# Reading mutations in a nanobody against an LprI-like domain

Target, the lysozyme inhibitor LprI-like N-terminal domain-containing protein of Ralstonia solanacearum: MKICASYHWEKEDIRLNRLYARSMEKAKEMGFETLLVQAQRAWLTYRDAVCLYEGQIGTGGGAYEGLYMLSCMETLTKERADHLAADLRE

Starting binder, a nanobody: QVQLQESGGGLVQAGGSLRLSCAASGTISDIIKTGWYRQAPGKEREFVATIFSLGLTLYADSVKGRFTISRDNAKNTVYLQMNSLKPEDTAVYYCAVSELGEGYDEYWGQGTQVTVSS

Here is the predicted structure of the unmutated complex.
């Protein structure tokens, strides 16, 4: 069975979504939901900007994608999901 | 709170082109991404293409070089230009928007049929 890089990114994106929802439940209980939204918004902007840059550098101008952009998106999305998971552990 | 309407599907011969549109209504302030997905009979829904808020685009390997996702912010509309269509592209195509809020809010359209005949 062939595993494609977009499938791996999509799995990490789904995982991130679930962990963010759990993190928000905790943030609401503590009264800090706005800080979590601000942190996530900043991280989304950072991820997209970095991966756009890496896609340009890695491909020399492959405009509609690059293995570099997809790999970057997967890696950073996984790292963020891992961070949220760690924050939720006691 | 966000509603999505796909259009532009239909029957086309192999090698042909179609342009799908996904029009959003409602207030959208924190879009994470807008994507296209497809589901063929008897198969799981699969990712096709996505565009993120800063304009980064991702494509499935099976459609790279043939499909292009784009966005018109003034019309709140995302497009999927599908060129060099193949019978294996036959599916119901869905548009989905992910919005950042107190959850990772996801909105789906009802789908539009694309049928590619040989």
């Amino acid at each position: 069975m062939k595993i494609c890089a977009s499938y791996h990114w999509e799995k990490e994106d789904i995982r991130l979504n679930r962990l963010y929802a759990r993190s928000m439940e905790k943030a609401k209980e503590m009264g800090f939901e706005t800080l979590l939204v601000q942190a996530q918004r900043a991280w989304l902007t950072y991820r997209d900007a970095v991966c756009l840059y890496e896609g340009q550098i890695g491909t020399g101008g492959g405009a509609y994608e690059g293995l570099y952009m997809l790999s970057c998106m997967e890696t950073l999305t996984k790292e963020r999901a891992d961070h949220l998971a760690a924050d939720l552990r006691e | 709170q966000v509603q999505l309407q796909e259009s532009g599907g239909g029957l086309v011969q192999a090698g042909g082109s179609l342009r799908l549109s996904c029009a959003a209504s409602g207030t959208i302030s924190d879009i994470i991404k807008t994507g296209w997905y497809r589901q063929a009979p008897g198969k799981e829904r699969e990712f096709v293409a996505t565009i993120f808020s800063l304009g980064l685009t991702l494509y499935a390997d099976s459609v790279k070089g043939r499909f292009t996702i784009s966005r018109d912010n003034a019309k709140n509309t995302v497009y999927l230009q599908m060129n060099s269509l193949k019978p294996e592209d036959t599916a119901v195509y869905y548009c989905a928007v992910s919005e950042l809020g107190e959850g990772y809010d996801e909105y789906w359209g009802q789908g539009t049929q694309v049928t590619v005949s040989s």

The site is largely helical. The binder's CDR1 lies near target Arg41 and Leu44, CDR2 covers target Trp9, Asp48 and Met73, and CDR3 reaches target Asn17, Tyr20 and Lys28. Numbering is sequential along each chain, not by an antibody scheme.

All structures and binding outcomes here are computed; none is measured. Each variant is made from the best design so far, the incumbent, and compared with it.

## Y59L, L100N and G101R

How does this variant fare against the incumbent?

Result: It is predicted to fare far worse, with no reliable placement on the target. Binder Leu100 ordinarily nestles among target Tyr20, Gln40, Arg41 and Leu44, while binder Gly101 hydrogen-bonds through its backbone to Tyr20. Polar asparagine and bulky arginine may suit this spot poorly, though Y59L, at the interface's edge, could contribute.

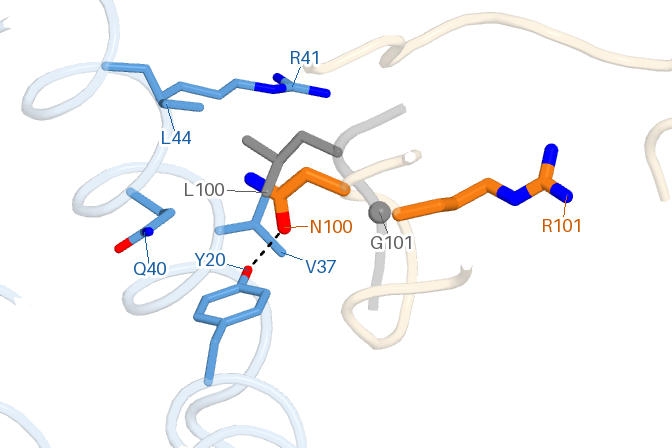
L100N and G101R with target Tyr20, Arg41 and Leu44; old side chains are gray, new ones orange and target residues blue. Dashes in these pictures mark polar contacts in a single prediction; some don't hold up in repeat predictions, and the text doesn't count them.

## L56I, L100N and G103F

Would these mutations be worth keeping?

Result: No, predicted binding declines sharply and the pose becomes uncertain. Isoleucine changes the shape at binder position 56, which meets target Cys51, Leu52, Met69 and Met73. Phenylalanine adds bulk where binder Gly103 skims target Tyr20. L100N recurs, making it a suspect.

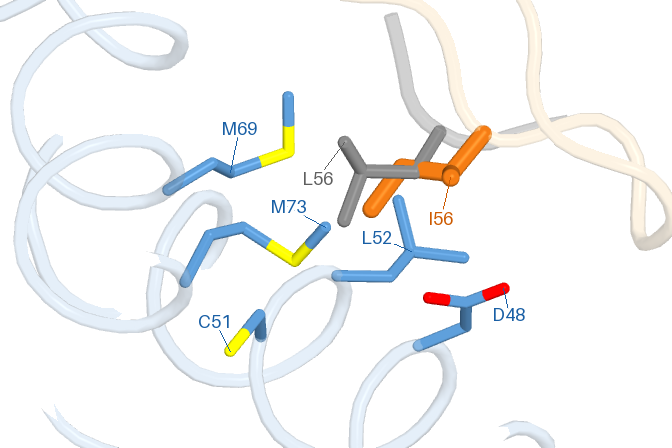
L56I with target Cys51, Leu52, Met69 and Met73.

## L100D, G101F and Y104D

Should we worry about these mutations?

Result: Yes, binding is predicted to worsen greatly, and no dependable pose emerges. Binder Tyr104 loses the ring that rests against target Asn17, and position 101 grows much larger. Burying aspartate in place of binder Leu100 is probably costly, even near target Arg41.

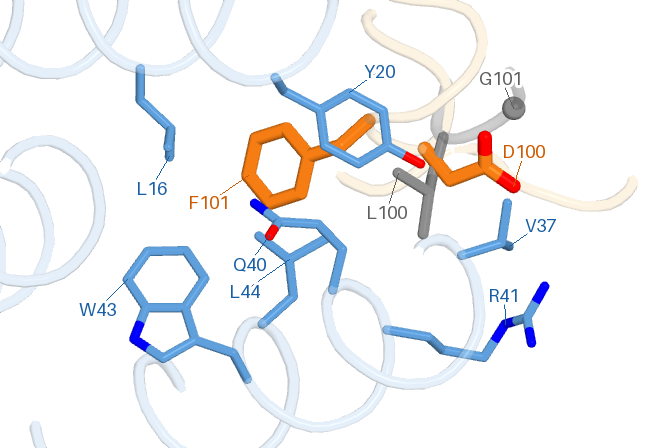
G101F and L100D, laid onto the earlier design's pose, with target Tyr20, Gln40, Arg41 and Leu44.

## Y59I

How does Y59I compare with the incumbent?

Result: It is predicted to fare about equally. Binder Tyr59 only grazes target Ser6 and Glu65, and isoleucine still brushes Glu65. The ring seems to contribute little, and the incumbent stays.

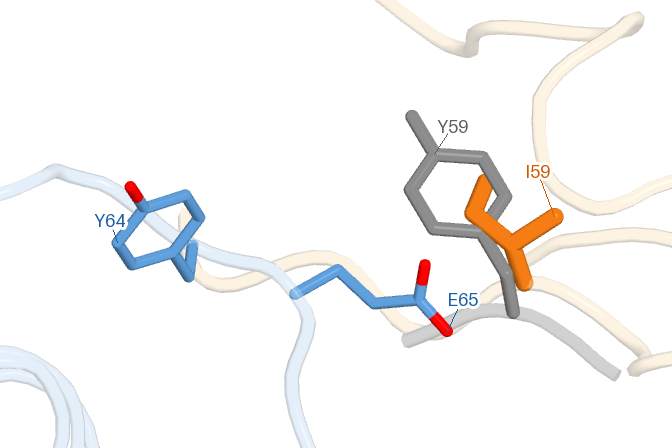
Y59I with target Tyr64 and Glu65.

## L58M

Is L58M worth adopting?

Result: Not especially; modelled binding barely changes. At binder position 58, methionine meets the same target Trp9, Leu70 and Met73 as leucine. One flexible, nonpolar side chain apparently substitutes for another without gain.

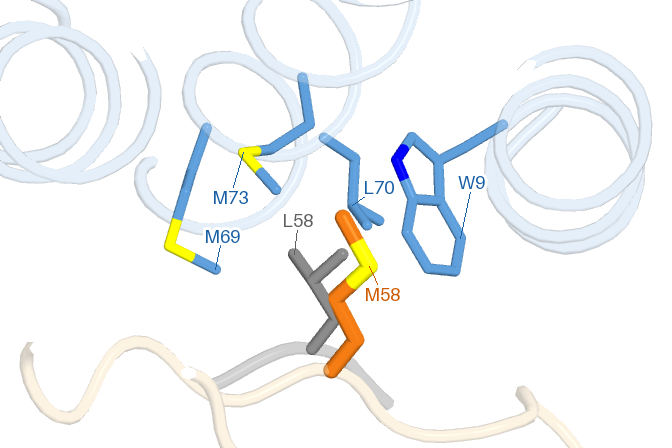
L58M with target Trp9, Leu70 and Met73.

## G55L and L58P

Is there reason for concern about this pair?

Result: Yes, binding is predicted to worsen. Binder Pro58 keeps target Leu70 but loses Trp9 and Met73, and binder Leu55 finds no lasting partner. Binder Leu56 also leaves target Cys51 and Leu52, despite contacts gained elsewhere. Removing glycine and adding proline may each distort CDR2.

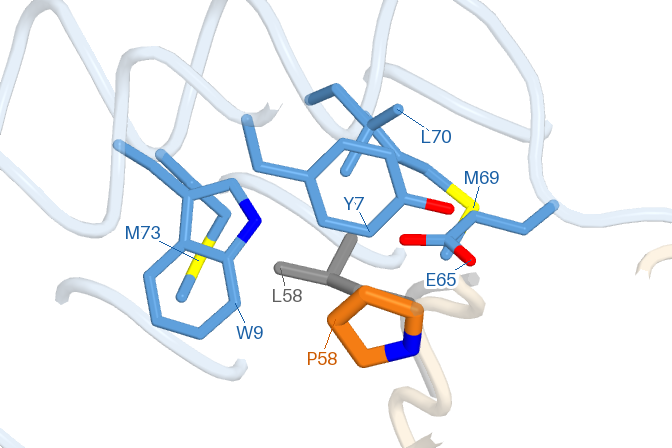
L58P with target Trp9, Leu70 and Met73.

## I31F, I32Y and L58F

How does this variant measure up?

Result: Predicted binding is about equal, so the incumbent stays. Binder position 31 remains without steady contact, binder Tyr32 keeps target Leu44, and binder Phe58 trades target Trp9 for Met69. Binder Leu100 gains a backbone hydrogen bond to target Arg41, while binder Asp30 loses its salt bridge there. Gains and losses may cancel.

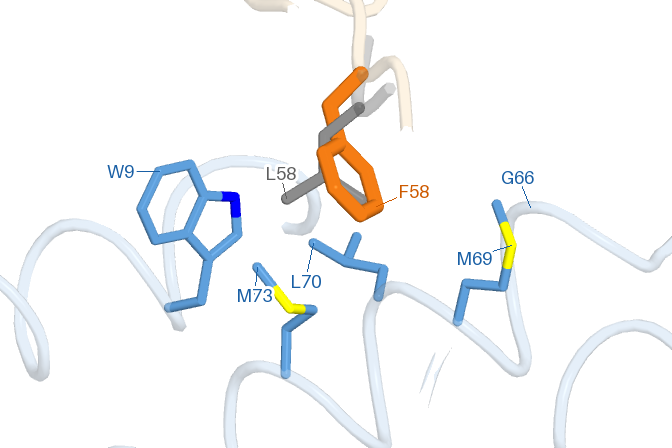
L58F with target Trp9, Met69, Leu70 and Met73.

## L100M, G103T and Y104G

Do these mutations merit keeping?

Result: No, predicted binding falls steeply, with no trustworthy pose. Methionine keeps binder position 100 nonpolar but reshapes it, threonine enlarges position 103, and glycine removes the ring beside target Asn17. Any of these could unsettle CDR3.

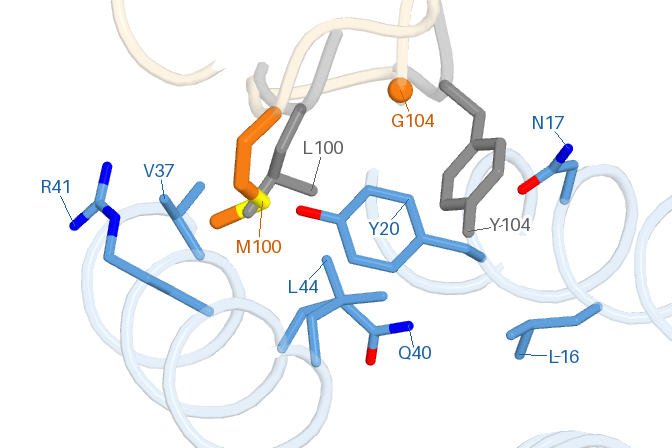
L100M and Y104G with target Asn17, Tyr20, Arg41 and Leu44.

## L54F, L100V and Y104G

Should these mutations cause concern?

Result: Yes, binding is predicted to be far worse, and the placement is again uncertain. Valine may be too short to fill binder Leu100's niche. However, the ring at binder position 104 also goes, and phenylalanine may crowd target Asp48 and Ala49.

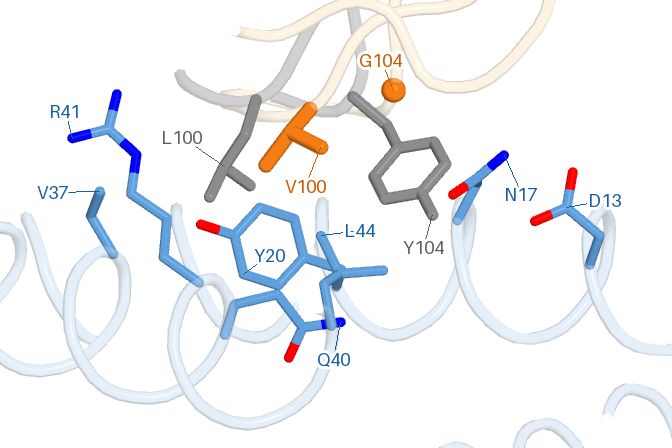
L100V and Y104G with target Asn17, Tyr20, Arg41 and Leu44.

## D30F and L54V

How does this pair fare against the incumbent?

Result: It is predicted to fare better and becomes the incumbent. Binder position 30 exchanges its salt bridge with target Arg41 for a ring lying against Arg41 and Leu44. Binder Val54 still meets target Asp48 and Ala49.

The pose shifts, and hydrogen bonds form from binder Ser29 to target Arg41 and from binder Ser53 to target Asp48. Covering arginine's long side chain and the nearby leucine may outweigh an exposed charge pair, but neither mutation is tested alone.

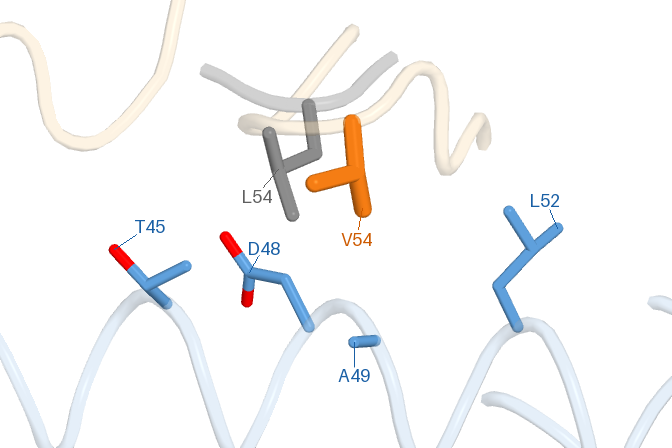
L54V with target Asp48 and Ala49.

## F30D and L100Y

Would this pair be worth adopting?

Result: No, predicted binding drops sharply and no convincing pose remains. Both binder positions lose side chains that lie against target Arg41 and Leu44. Tyrosine may be too large for position 100, although reverting position 30 confounds the test.

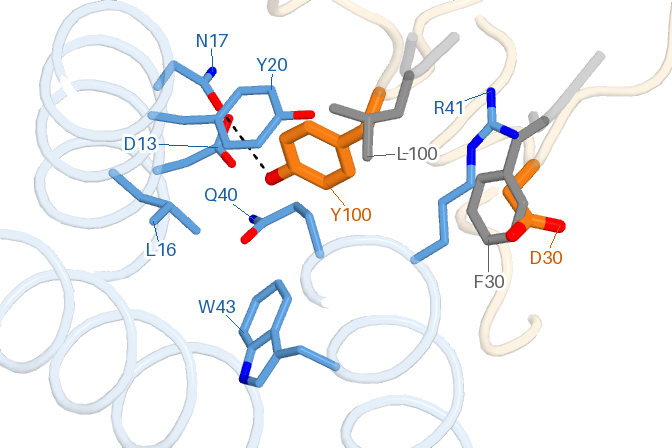
L100Y and F30D with target Tyr20, Gln40 and Arg41.

## F30D and G101T

Need we worry about this pair?

Result: Yes, binding is predicted to worsen greatly. Binder Asp30 regains its salt bridge with target Arg41 but gives up Leu44, and the hydrogen bonds from binder Ser29 and Ser53 vanish. Binder Thr101 keeps the backbone bond to target Tyr20. This suggests that Phe30 matters, without clearing threonine.

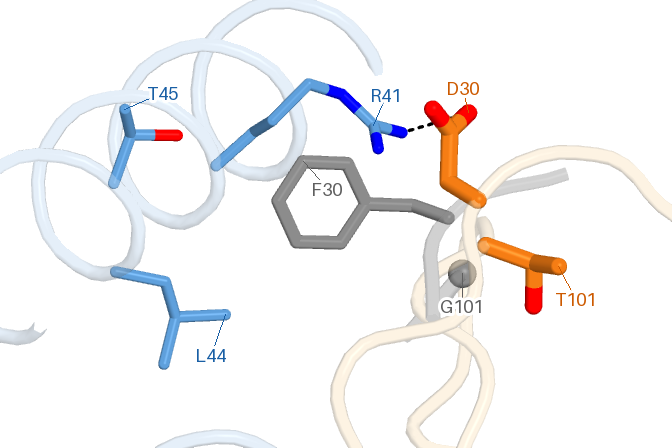
F30D and G101T with target Arg41, Leu44 and Thr45.

## F52T and L56R

How does this variant compare?

Result: It is predicted to fare far worse, without a credible pose. Threonine removes the binder ring that meets target Trp9, Asp48 and Met73. Arginine brings charge toward target Leu52, Met69 and Met73. Both plausibly spoil a largely nonpolar contact.

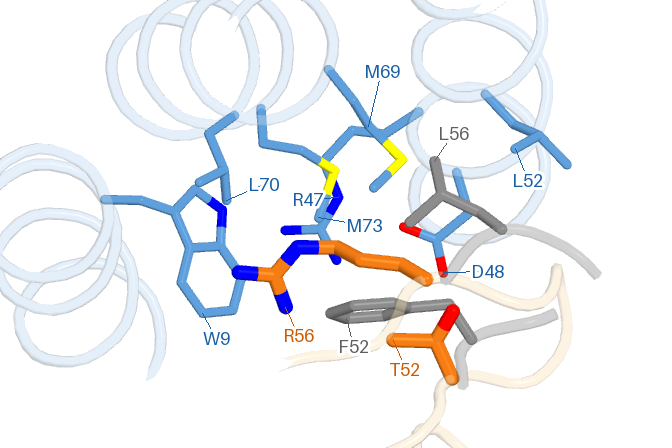
L56R and F52T with target Trp9, Asp48, Met69 and Met73.

## S29M and Y104S

Are these mutations worth keeping?

Result: No, predicted binding declines greatly. Binder Met29 touches target Val37 but loses serine's hydrogen bond to Arg41. Binder Ser104 keeps neither tyrosine's contact with target Asn17 nor its hydrogen bond to Asp13. The pose shifts, and binder Phe52 and Ser53 lose contacts with target Asp48, so the cost seems to spread.

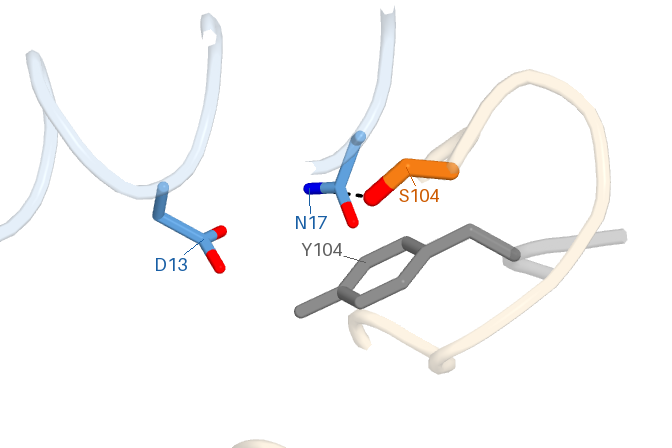
Y104S with target Asp13 and Asn17.

## L58F

Should we worry about L58F on its own?

Result: No, it is predicted to enhance binding, and this variant becomes the incumbent. Since the adopted shift in pose, binder Leu58 reaches only target Met69. Phenylalanine also reaches Leu70 and Met73, probably covering that nonpolar patch more fully. Its earlier neutral showing comes with other mutations and a different background.

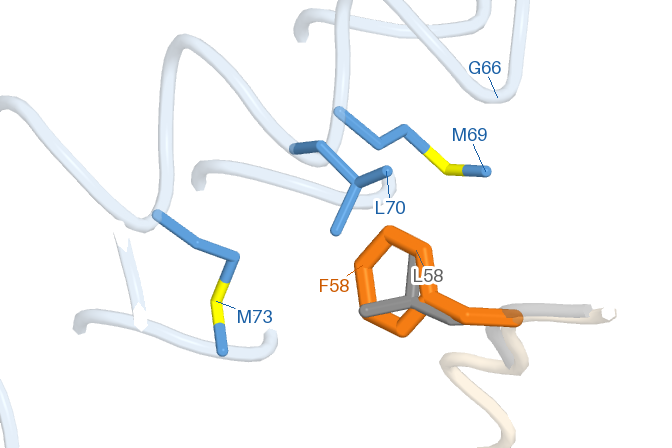
L58F with target Met69, Leu70 and Met73.

## S29T and G101A

How does this pair compare with the incumbent?

Result: It is predicted to fare about equally and is not kept. Binder Thr29 only skims target Arg41, losing serine's hydrogen bond. At binder position 101, the backbone bond switches from target Tyr20 to Arg41. These changes may offset each other.

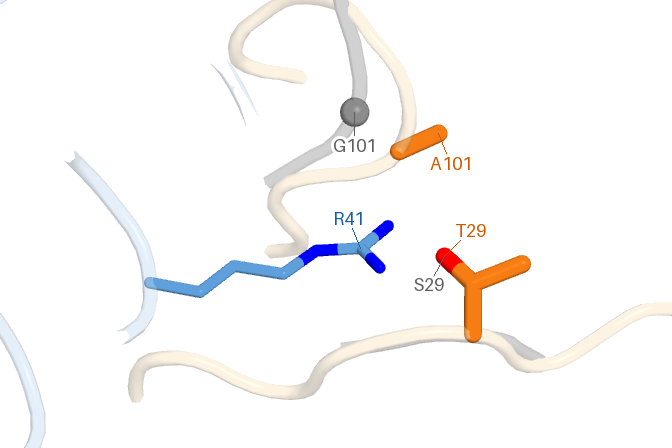
G101A and S29T with target Arg41.

## K33S, V54L and G101A

Would these mutations be worth keeping?

Result: Yes, predicted binding improves, and all three are kept. Binder Ser33 gives up lysine's faint contact with target Trp9, and the restored binder Leu54 meets target Ala49 but not Asp48. Binder Ala101 again bonds through its backbone to target Arg41, while binder Glu102 takes over the backbone bond to Tyr20. Binder Phe52 also reaches target Arg47. These added contacts may explain the gain, but no single mutation can be credited.

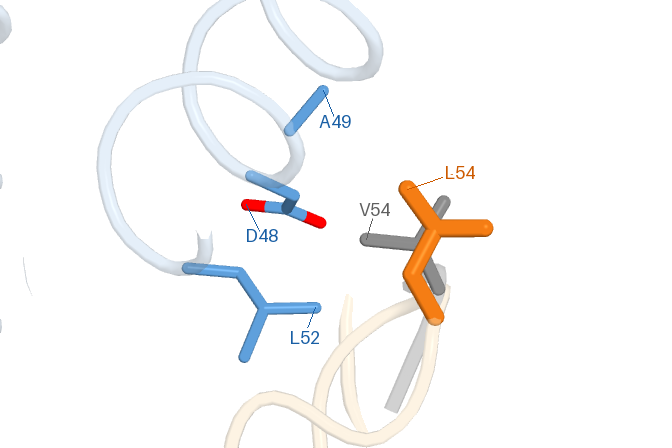
V54L with target Asp48, Ala49 and Leu52.

## The resulting design

This last incumbent is the best overall, predicted to bind far better than the start, with a confidently modelled interface. It carries D30F, K33S, L58F and G101A.

Final binder: QVQLQESGGGLVQAGGSLRLSCAASGTISFIISTGWYRQAPGKEREFVATIFSLGLTFYADSVKGRFTISRDNAKNTVYLQMNSLKPEDTAVYYCAVSELAEGYDEYWGQGTQVTVSS

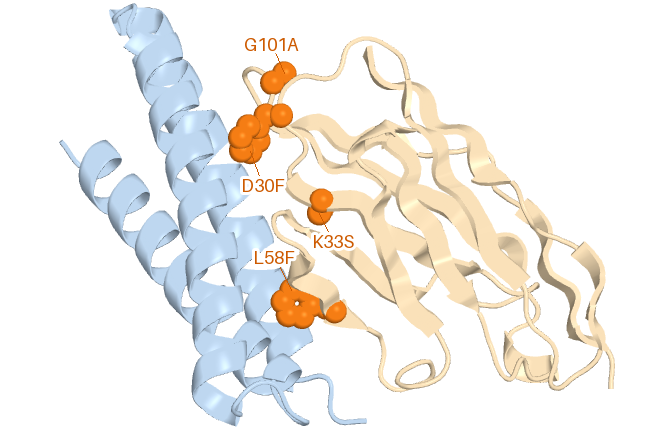
The final complex, with the target pale blue, the binder pale orange and side chains that differ from the start as orange spheres.

## What this target wants

The predictions favor nonpolar coverage of two patches. Against target Trp9, Met69, Leu70 and Met73, they favor the binder's Phe52, Leu56 and Phe58, with Phe58 the only gain shown by a lone mutation. Against target Arg41 and Leu44, they favor the binder's Phe30 and Leu100. Every variant replacing Leu100 loses its pose, though each carries other mutations too.

Polar contacts complete the modelled interface. Binder Ser53 hydrogen-bonds to target Asp48, and binder Glu102 forms a salt bridge with target Lys28. Binder Tyr104 rests against target Asn17 and Tyr20 and hydrogen-bonds to Gln40. Position 101 does best with glycine or alanine, while position 54 accepts leucine or valine.

On the evidence of combined mutations, the predictions argue against returning to aspartate at binder position 30, removing the rings at 52 or 104, and placing arginine at 56, proline at 58 or anything larger than alanine at 101.